The target was a contact-dependent growth inhibition system immunity protein from Priestia.

Target sequence: MSNQEMKLLRKQFKILNSFLGGIFHQDIESPESTWEEFIDEAIKDDMLILIQEIERFLETELSYQEKEEFIEENCFIYFPAINITPLKWLKQVQDELKRAVDLG

Starting antibody Fv, with heavy and light chains each numbered sequentially: VH: EVQLVQSGAEVKKPGSSVKVSCKASGGTFRRLTFSWVRQAPGQGLEWMGVITLFNDYIDYAQKFQGRVTITADESTSTAYMELSSLRSEDTAVYYCARIDHKEGLNSIYYWGQGTLVTVSS VL: NFMLTQPHSVSESPGKTVTISCTRSSGDIGRSYVQWYQQRPGSAPTTVIYRNNERPSGVPDRFSGSIDSSSNSASLTISGLKTEDEADYYCQSYRRLIYRTVFGGGTKLTVL

Here is the predicted structure of the unmutated complex.
Amino acid sequence: MSNQEMKLLRKQFKILNSFLGGIFHQDIESPESTWEEFIDEAIKDDMLILIQEIERFLETELSYQEKEEFIEENCFIYFPAINITPLKWLKQVQDELKRAVDLG
Amino acid sequence: EVQLVQSGAEVKKPGSSVKVSCKASGGTFRRLTFSWVRQAPGQGLEWMGVITLFNDYIDYAQKFQGRVTITADESTSTAYMELSSLRSEDTAVYYCARIDHKEGLNSIYYWGQGTLVTVSS
Amino acid sequence: NFMLTQPHSVSESPGKTVTISCTRSSGDIGRSYVQWYQQRPGSAPTTVIYRNNERPSGVPDRFSGSIDSSSNSASLTISGLKTEDEADYYCQSYRRLIYRTVFGGGTKLTVL
Repeated sequence: MSNQEMKLLRKQFKILNSFLGGIFHQDIESPESTWEEFIDEAIKDDMLILIQEIERFLETELSYQEKEEFIEENCFIYFPAINITPLKWLKQVQDELKRAVDLG
Repeated sequence: EVQLVQSGAEVKKPGSSVKVSCKASGGTFRRLTFSWVRQAPGQGLEWMGVITLFNDYIDYAQKFQGRVTITADESTSTAYMELSSLRSEDTAVYYCARIDHKEGLNSIYYWGQGTLVTVSS
Repeated sequence: NFMLTQPHSVSESPGKTVTISCTRSSGDIGRSYVQWYQQRPGSAPTTVIYRNNERPSGVPDRFSGSIDSSSNSASLTISGLKTEDEADYYCQSYRRLIYRTVFGGGTKLTVL
């Protein structure tokens, strides 16, 4: 996608963008330890907002490839090294958030 | 070492706008996160908004939503804050602050020297 | 969505220890990091504590920070007070996901 299209998507999915780039930033030690720290510290209201925004993103009229590109371009995870596609990873993140909200 | 140098003091009339600049030197500008904070005379620190260049994230405090615009220019390594429809209560020192992204939002703030904006009627 | 409440002023004699409190109105203070800033008159703030209890390079070890989950508060402790410590002190925290920053109201420290 173009740089202009990416900028518009970043604004449209502002909370998802903040999660991807703010939590999984350039200086993380690993995606796994970063996730463990995030979910341990997360508050319920933030998890609910993020669940909703991930759902909006998954339902948007973007191709599979465009959704994968958005996730990869906005975080510092190298997905081949953790043996999962960006989109599958994001769906797992949403499932974990839903479980955390239900248990809390 | 990152240094933040802000533009000089300004005197403005009510209803006008002001645009304060914050030039960063050192480091990689695209990787910085900038926060804007103001302080009215004799008052505390008040957060105005934030910009993060690497993913085009911008957010504003509700109080300033609709009047503040935060931008950045990578080619000049400069962040900007523009406040419109100025009122006398907007008289304050305006600070830019750099957030070191190494630990996300848990970083050390590095502060610019401040820019006095006086709005006189 | 939350406020940070600090005492308006505190005072103590040189050589003594002072503690400045910072109480969070809602949400667990232990789920976000707290920073502390020192501001002398006419100057920009400077960071004295970040990530609850860490000191930037150049900040003396007589500055320390702590969290008390039972009172939902953070504290800045300054031991061996010096006249140069006379300043305003602000705590700061954030709502992690949305980069929203909240400052405490500030505490004027007088060293008598």

All structures and binding outcomes described here were computed, and none was measured.

The first candidate, light Y99I in CDR-L3, was predicted to come out about level with the starting design, which remained the baseline. The tyrosine had rested against target G22, whereas isoleucine only grazed target S18, and light R31 lost its hydrogen bond to the backbone of target D40. The ring apparently brought little net benefit.

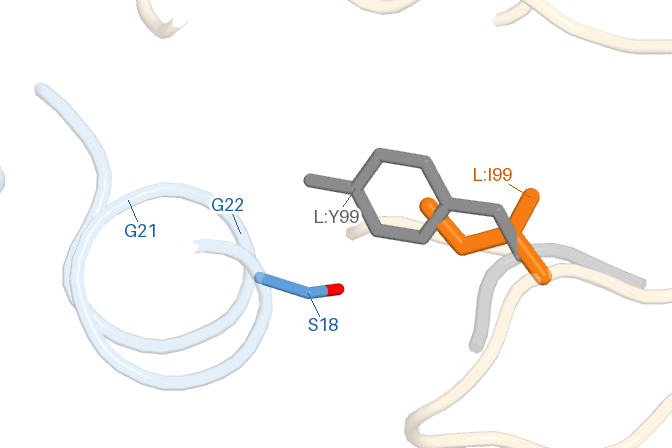
Light Y99I near target S18, G21 and G22, with the old side chain in gray, the new one in orange and target residues in blue. Only one of the repeated predictions is pictured each time, with dashes for its possible hydrogen bonds; some don't hold up in repeat predictions, and the text doesn't count them.

Heavy Y57W, in CDR-H2, left the modelled stability of the complex essentially unchanged and was not kept. Tyrosine had lain against target K14 and S18, while tryptophan met K14 and I15 in a shifted pose. Light Y99 gained a hydrogen bond to target S18, but heavy F54 left target F76 and heavy N55 lost some hydrogen bonding to target N17. These gains and losses may have cancelled.

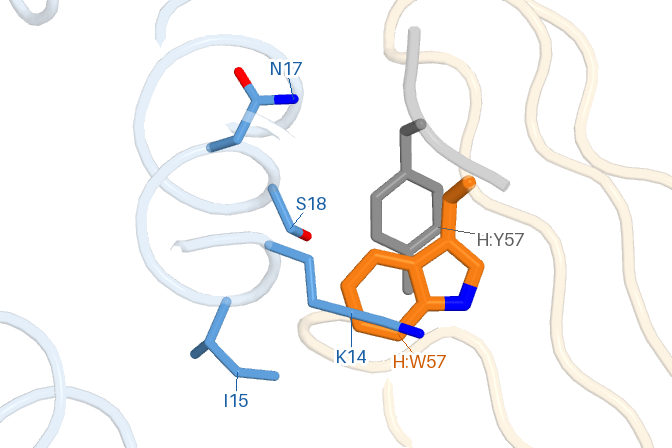
Heavy Y57W beside target K14, I15, N17 and S18.

Next came heavy L105R in CDR-H3 together with light I98T in CDR-L3. Predicted affinity improved greatly, and this candidate became the baseline. The contacts did not readily explain the gain: neither residue at heavy 105 held a steady contact, and light 98 only brushed target I15 and S18 before and after. Elsewhere, light Y33 gained a hydrogen bond to target E37, heavy F54 left target G21, and heavy R30 neared the like-charged target R10. Replacing underused hydrophobic side chains with polar ones may have helped, but neither mutation could be credited alone.

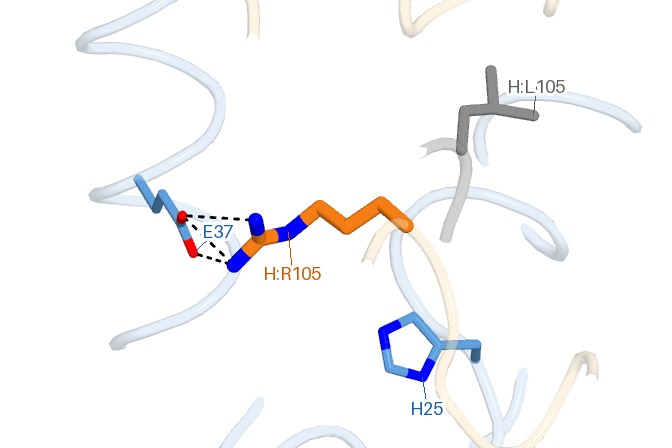
Heavy L105R with target H25 and E37.

If tested, heavy R105Y was expected to fall behind the new baseline, so arginine stayed. Tyrosine reached target G22, heavy R31 formed a salt bridge with target D27 and heavy F54 returned to target G21, while heavy D56 lost its packing against target R10. The added contacts did not account for the decline, though a positive charge may suit this generally acidic target better than a ring.

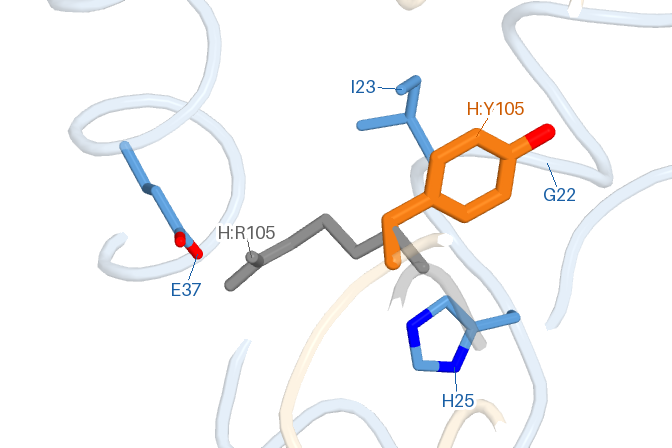
Heavy R105Y near target G22, I23, H25 and E37.

The predicted outcome of light R96Y, in CDR-L3, was a less stable complex, and the mutation was dropped. Arginine had lain along target I23 and F38 and formed a salt bridge with target E41. Tyrosine kept only the I23 contact, suggesting that the site favored a long side chain ending in a positive charge.

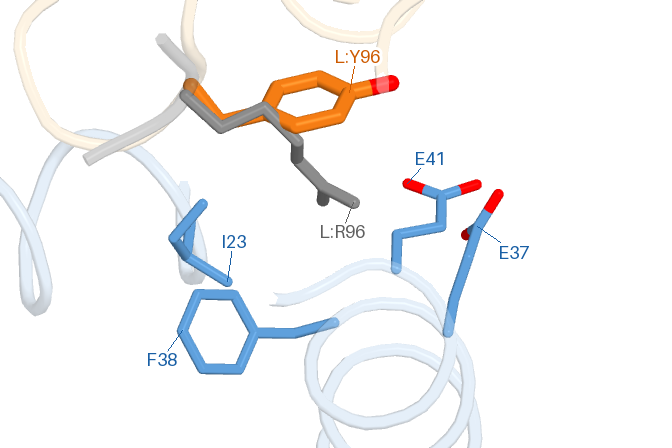
Light R96Y among target I23, E37, F38 and E41.

With heavy K102N in CDR-H3, computed affinity worsened, and the baseline stood. Both residues touched target D27, and asparagine added a hydrogen bond to it through the backbone. Light R95 also reached target I43, while heavy R31 lost a hydrogen bond to target Q26. Removing a positive charge beside the aspartate plausibly cost more than the new contacts returned.

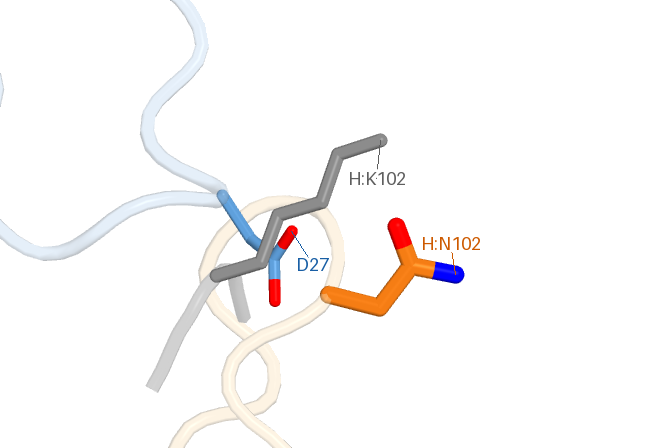
Heavy K102N beside target D27, with the old binder laid onto the new pose.

Light Y99G was predicted to come out ahead of the baseline and was carried forward. Glycine gave up the tyrosine's contact with target G22 and made no lasting one of its own. Heavy N55 gained packing against target N74, and heavy R31 now hydrogen-bonded to target Q26 through its backbone. Since isoleucine here had been neutral, the benefit may have come from removing bulk altogether or from the backbone freedom glycine gave CDR-L3.

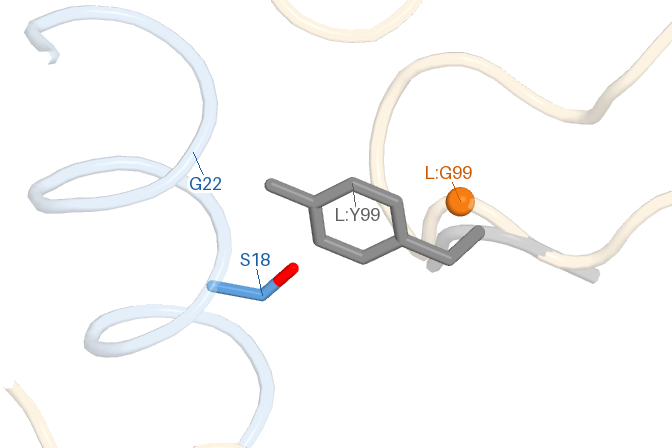
Light Y99G near target S18 and G22.

Heavy D56K and heavy I58W, combined in CDR-H2, destabilized the modelled complex and were set aside. Lysine still touched target R10 but replaced the aspartate's salt bridge with a pairing of like charges. Heavy 58 kept its backbone hydrogen bond to target K14. Farther off, heavy R105 lost contacts it had by then made with target S18 and G22, and light R96 gained one with target I23. The charge reversal was a likely cause, although it was not isolated.

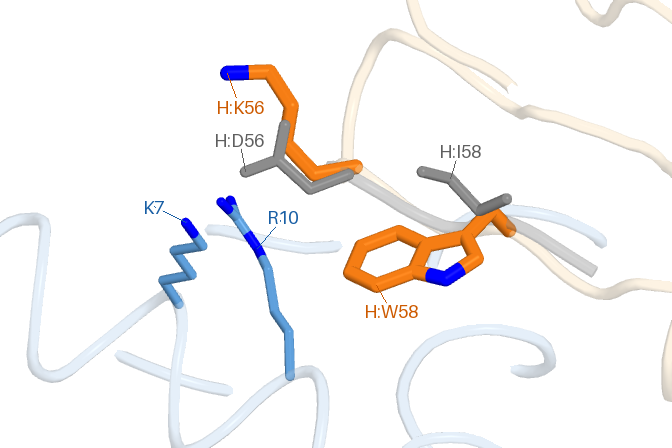
Heavy D56K and I58W with target K7 and R10.

The next candidate carried light L97S in CDR-L3. Predicted affinity worsened sharply, so leucine was retained. It had nestled among target I15, F19, D46 and L50, with its backbone hydrogen-bonded to target S18. The serine variant could not be placed reliably on the target, leaving its contacts unknown. A small polar side chain presumably left this largely hydrophobic pocket unfilled.

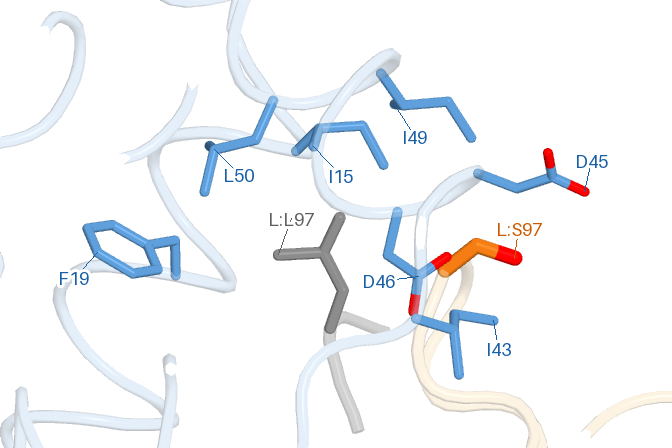
Light L97S laid onto the earlier design's pose, among target I15, F19, D46, I49 and L50.

Heavy Y57I was expected to trail the baseline if tested, and was not adopted. Isoleucine kept the contact with target S18 but exchanged target K14 for G21. Heavy N55 lost its packing against target N17, and gains elsewhere, including a salt bridge from heavy D56 to target K7, did not compensate. Given that tryptophan had been tolerated, a broad ring lying along the target lysine seemed to matter.

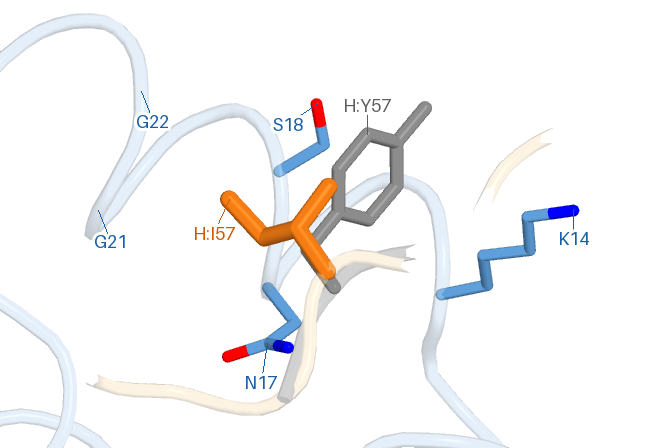
Heavy Y57I beside target K14, N17, S18, G21 and G22.

For heavy Y57Q, the computed outcome was a much less stable complex, and tyrosine again stayed. Glutamine touched only target S18, and the neighboring heavy I58 lost its backbone hydrogen bond to target K14. Losing that bond as well as the packing on the lysine could explain why glutamine fared worse than isoleucine.

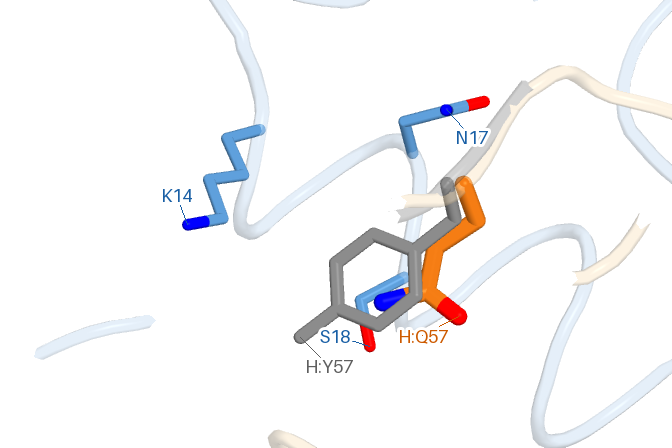
Heavy Y57Q beside target K14, N17 and S18.

Light R31K in CDR-L1 was then paired with light L97F. Predicted affinity fell steeply, and neither mutation was kept. Lysine preserved the arginine's contacts with target E41, I43 and the D40 backbone. Phenylalanine stayed in the leucine's pocket but touched target I23 in place of L50, and heavy R105 lost its hydrogen bond to target S18. A poor fit of the larger ring was plausible, though a cost from the lysine could not be excluded.

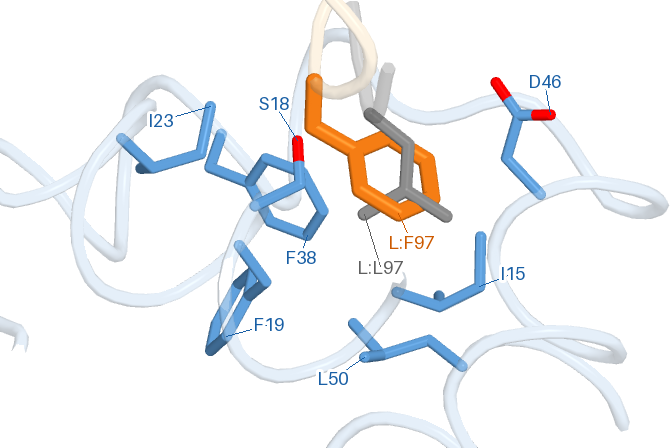
Light L97F among target I15, F19, I23, F38, D46 and L50.

A candidate with heavy Y57N and light L97N was predicted to land far behind the baseline and was discarded. No dependable pose emerged from which to read new contacts. Short polar side chains had replaced both the ring against target K14 and the leucine in the hydrophobic pocket. The result agreed with earlier polar mutations at each position, without showing their separate shares.

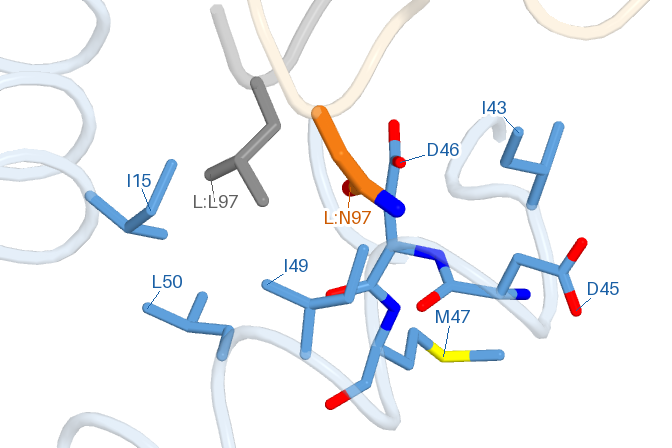
Light L97N laid onto the earlier design's pose, near target I15, I43, D46, I49 and L50.

Heavy N55H in CDR-H2, together with light R95H in CDR-L3, strongly destabilized the modelled complex, and the baseline held. Heavy H55 kept the asparagine's hydrogen bonds to target R10 and N17 and added contact with target G21. Light H95 lost the arginine's packing and salt bridge with target D46. Other contacts shifted too, but that missing charge pair was the likeliest explanation, with the caveat that neither mutation was tried alone.

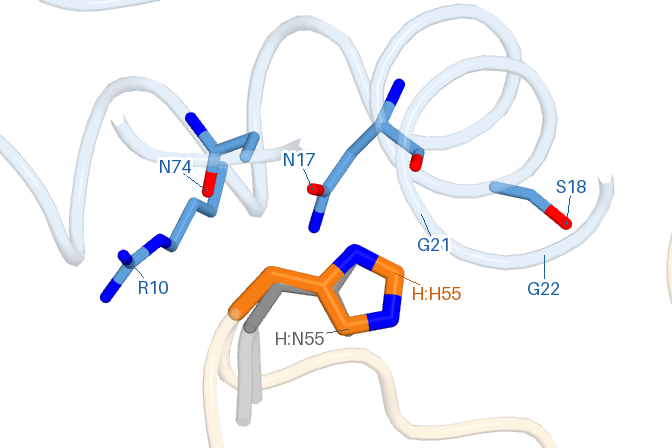
Heavy N55H near target R10, N17, G21 and N74.

With heavy T52L in CDR-H2, predicted affinity improved, and the candidate became the baseline. Threonine had made no persistent contact, whereas leucine settled against target G21. A glycine in a helix leaves a shallow patch of exposed backbone, which the longer nonpolar side chain probably covered without disturbing its neighbors.

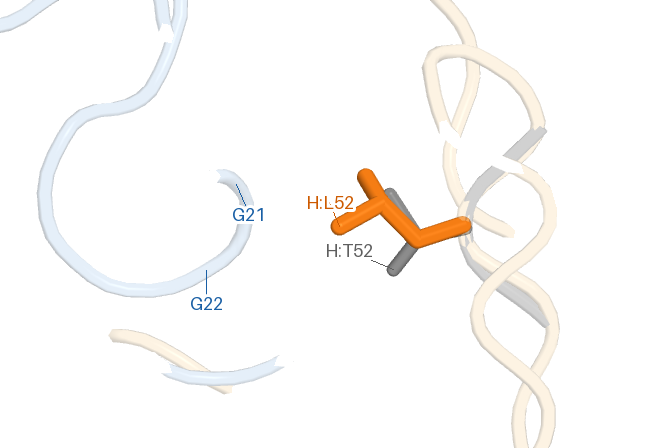
Heavy T52L beside target G21 and G22.

If tested, light L97H was expected to fall far behind that baseline, so it was not kept. The variant had no trustworthy pose to compare with the leucine's seat among target I15, F19, D46 and L50. A rigid, polar ring probably matched neither the shape nor the chemistry of the pocket.

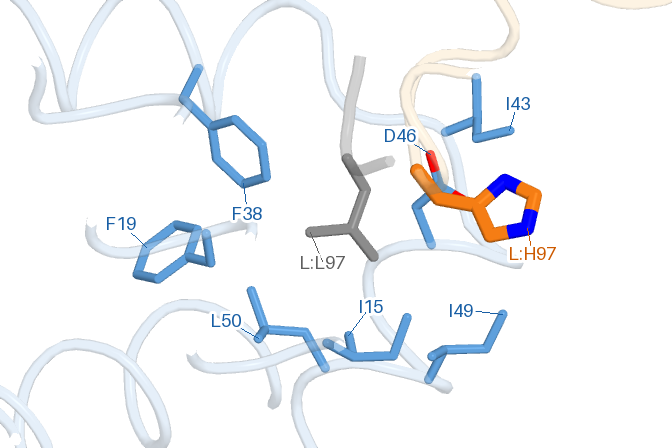
Light L97H laid onto the earlier design's pose, among target I15, F19, F38, D46 and L50.

The best design overall carried heavy T52L and L105R with light I98T and Y99G. It ranked far above the start in predicted binding, and its interface was modelled with confidence.

Final sequence: VH: EVQLVQSGAEVKKPGSSVKVSCKASGGTFRRLTFSWVRQAPGQGLEWMGVILLFNDYIDYAQKFQGRVTITADESTSTAYMELSSLRSEDTAVYYCARIDHKEGRNSIYYWGQGTLVTVSS VL: NFMLTQPHSVSESPGKTVTISCTRSSGDIGRSYVQWYQQRPGSAPTTVIYRNNERPSGVPDRFSGSIDSSSNSASLTISGLKTEDEADYYCQSYRRLTGRTVFGGGTKLTVL

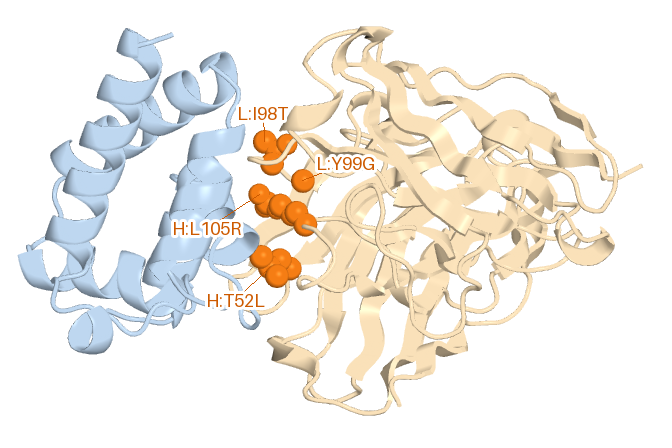
The whole final complex, with the target in pale blue, the binder in pale orange and the side chains that differ from the start as orange spheres.

Against this target, the predictions favored leucine at light 97, in the pocket lined by target I15, F19 and L50, and an aromatic ring at heavy 57 against target K14. They also favored complementary charges: arginines at light 95 and 96 for target D46 and E41, lysine at heavy 102 beside target D27, and aspartate at heavy 56 for target R10. The evidence for light 95 and heavy 56 came only from paired mutations.

Around that core, the preferred residues were leucine at heavy 52 over target G21, glycine at light 99, and arginine at heavy 105, which arrived with light T98 and hydrogen-bonded to target S18 in the final model. The predictions argued against polar residues, and probably larger rings, at light 97, against nonaromatic residues at heavy 57, and against giving up a complementary charge, even where the replacement added contacts.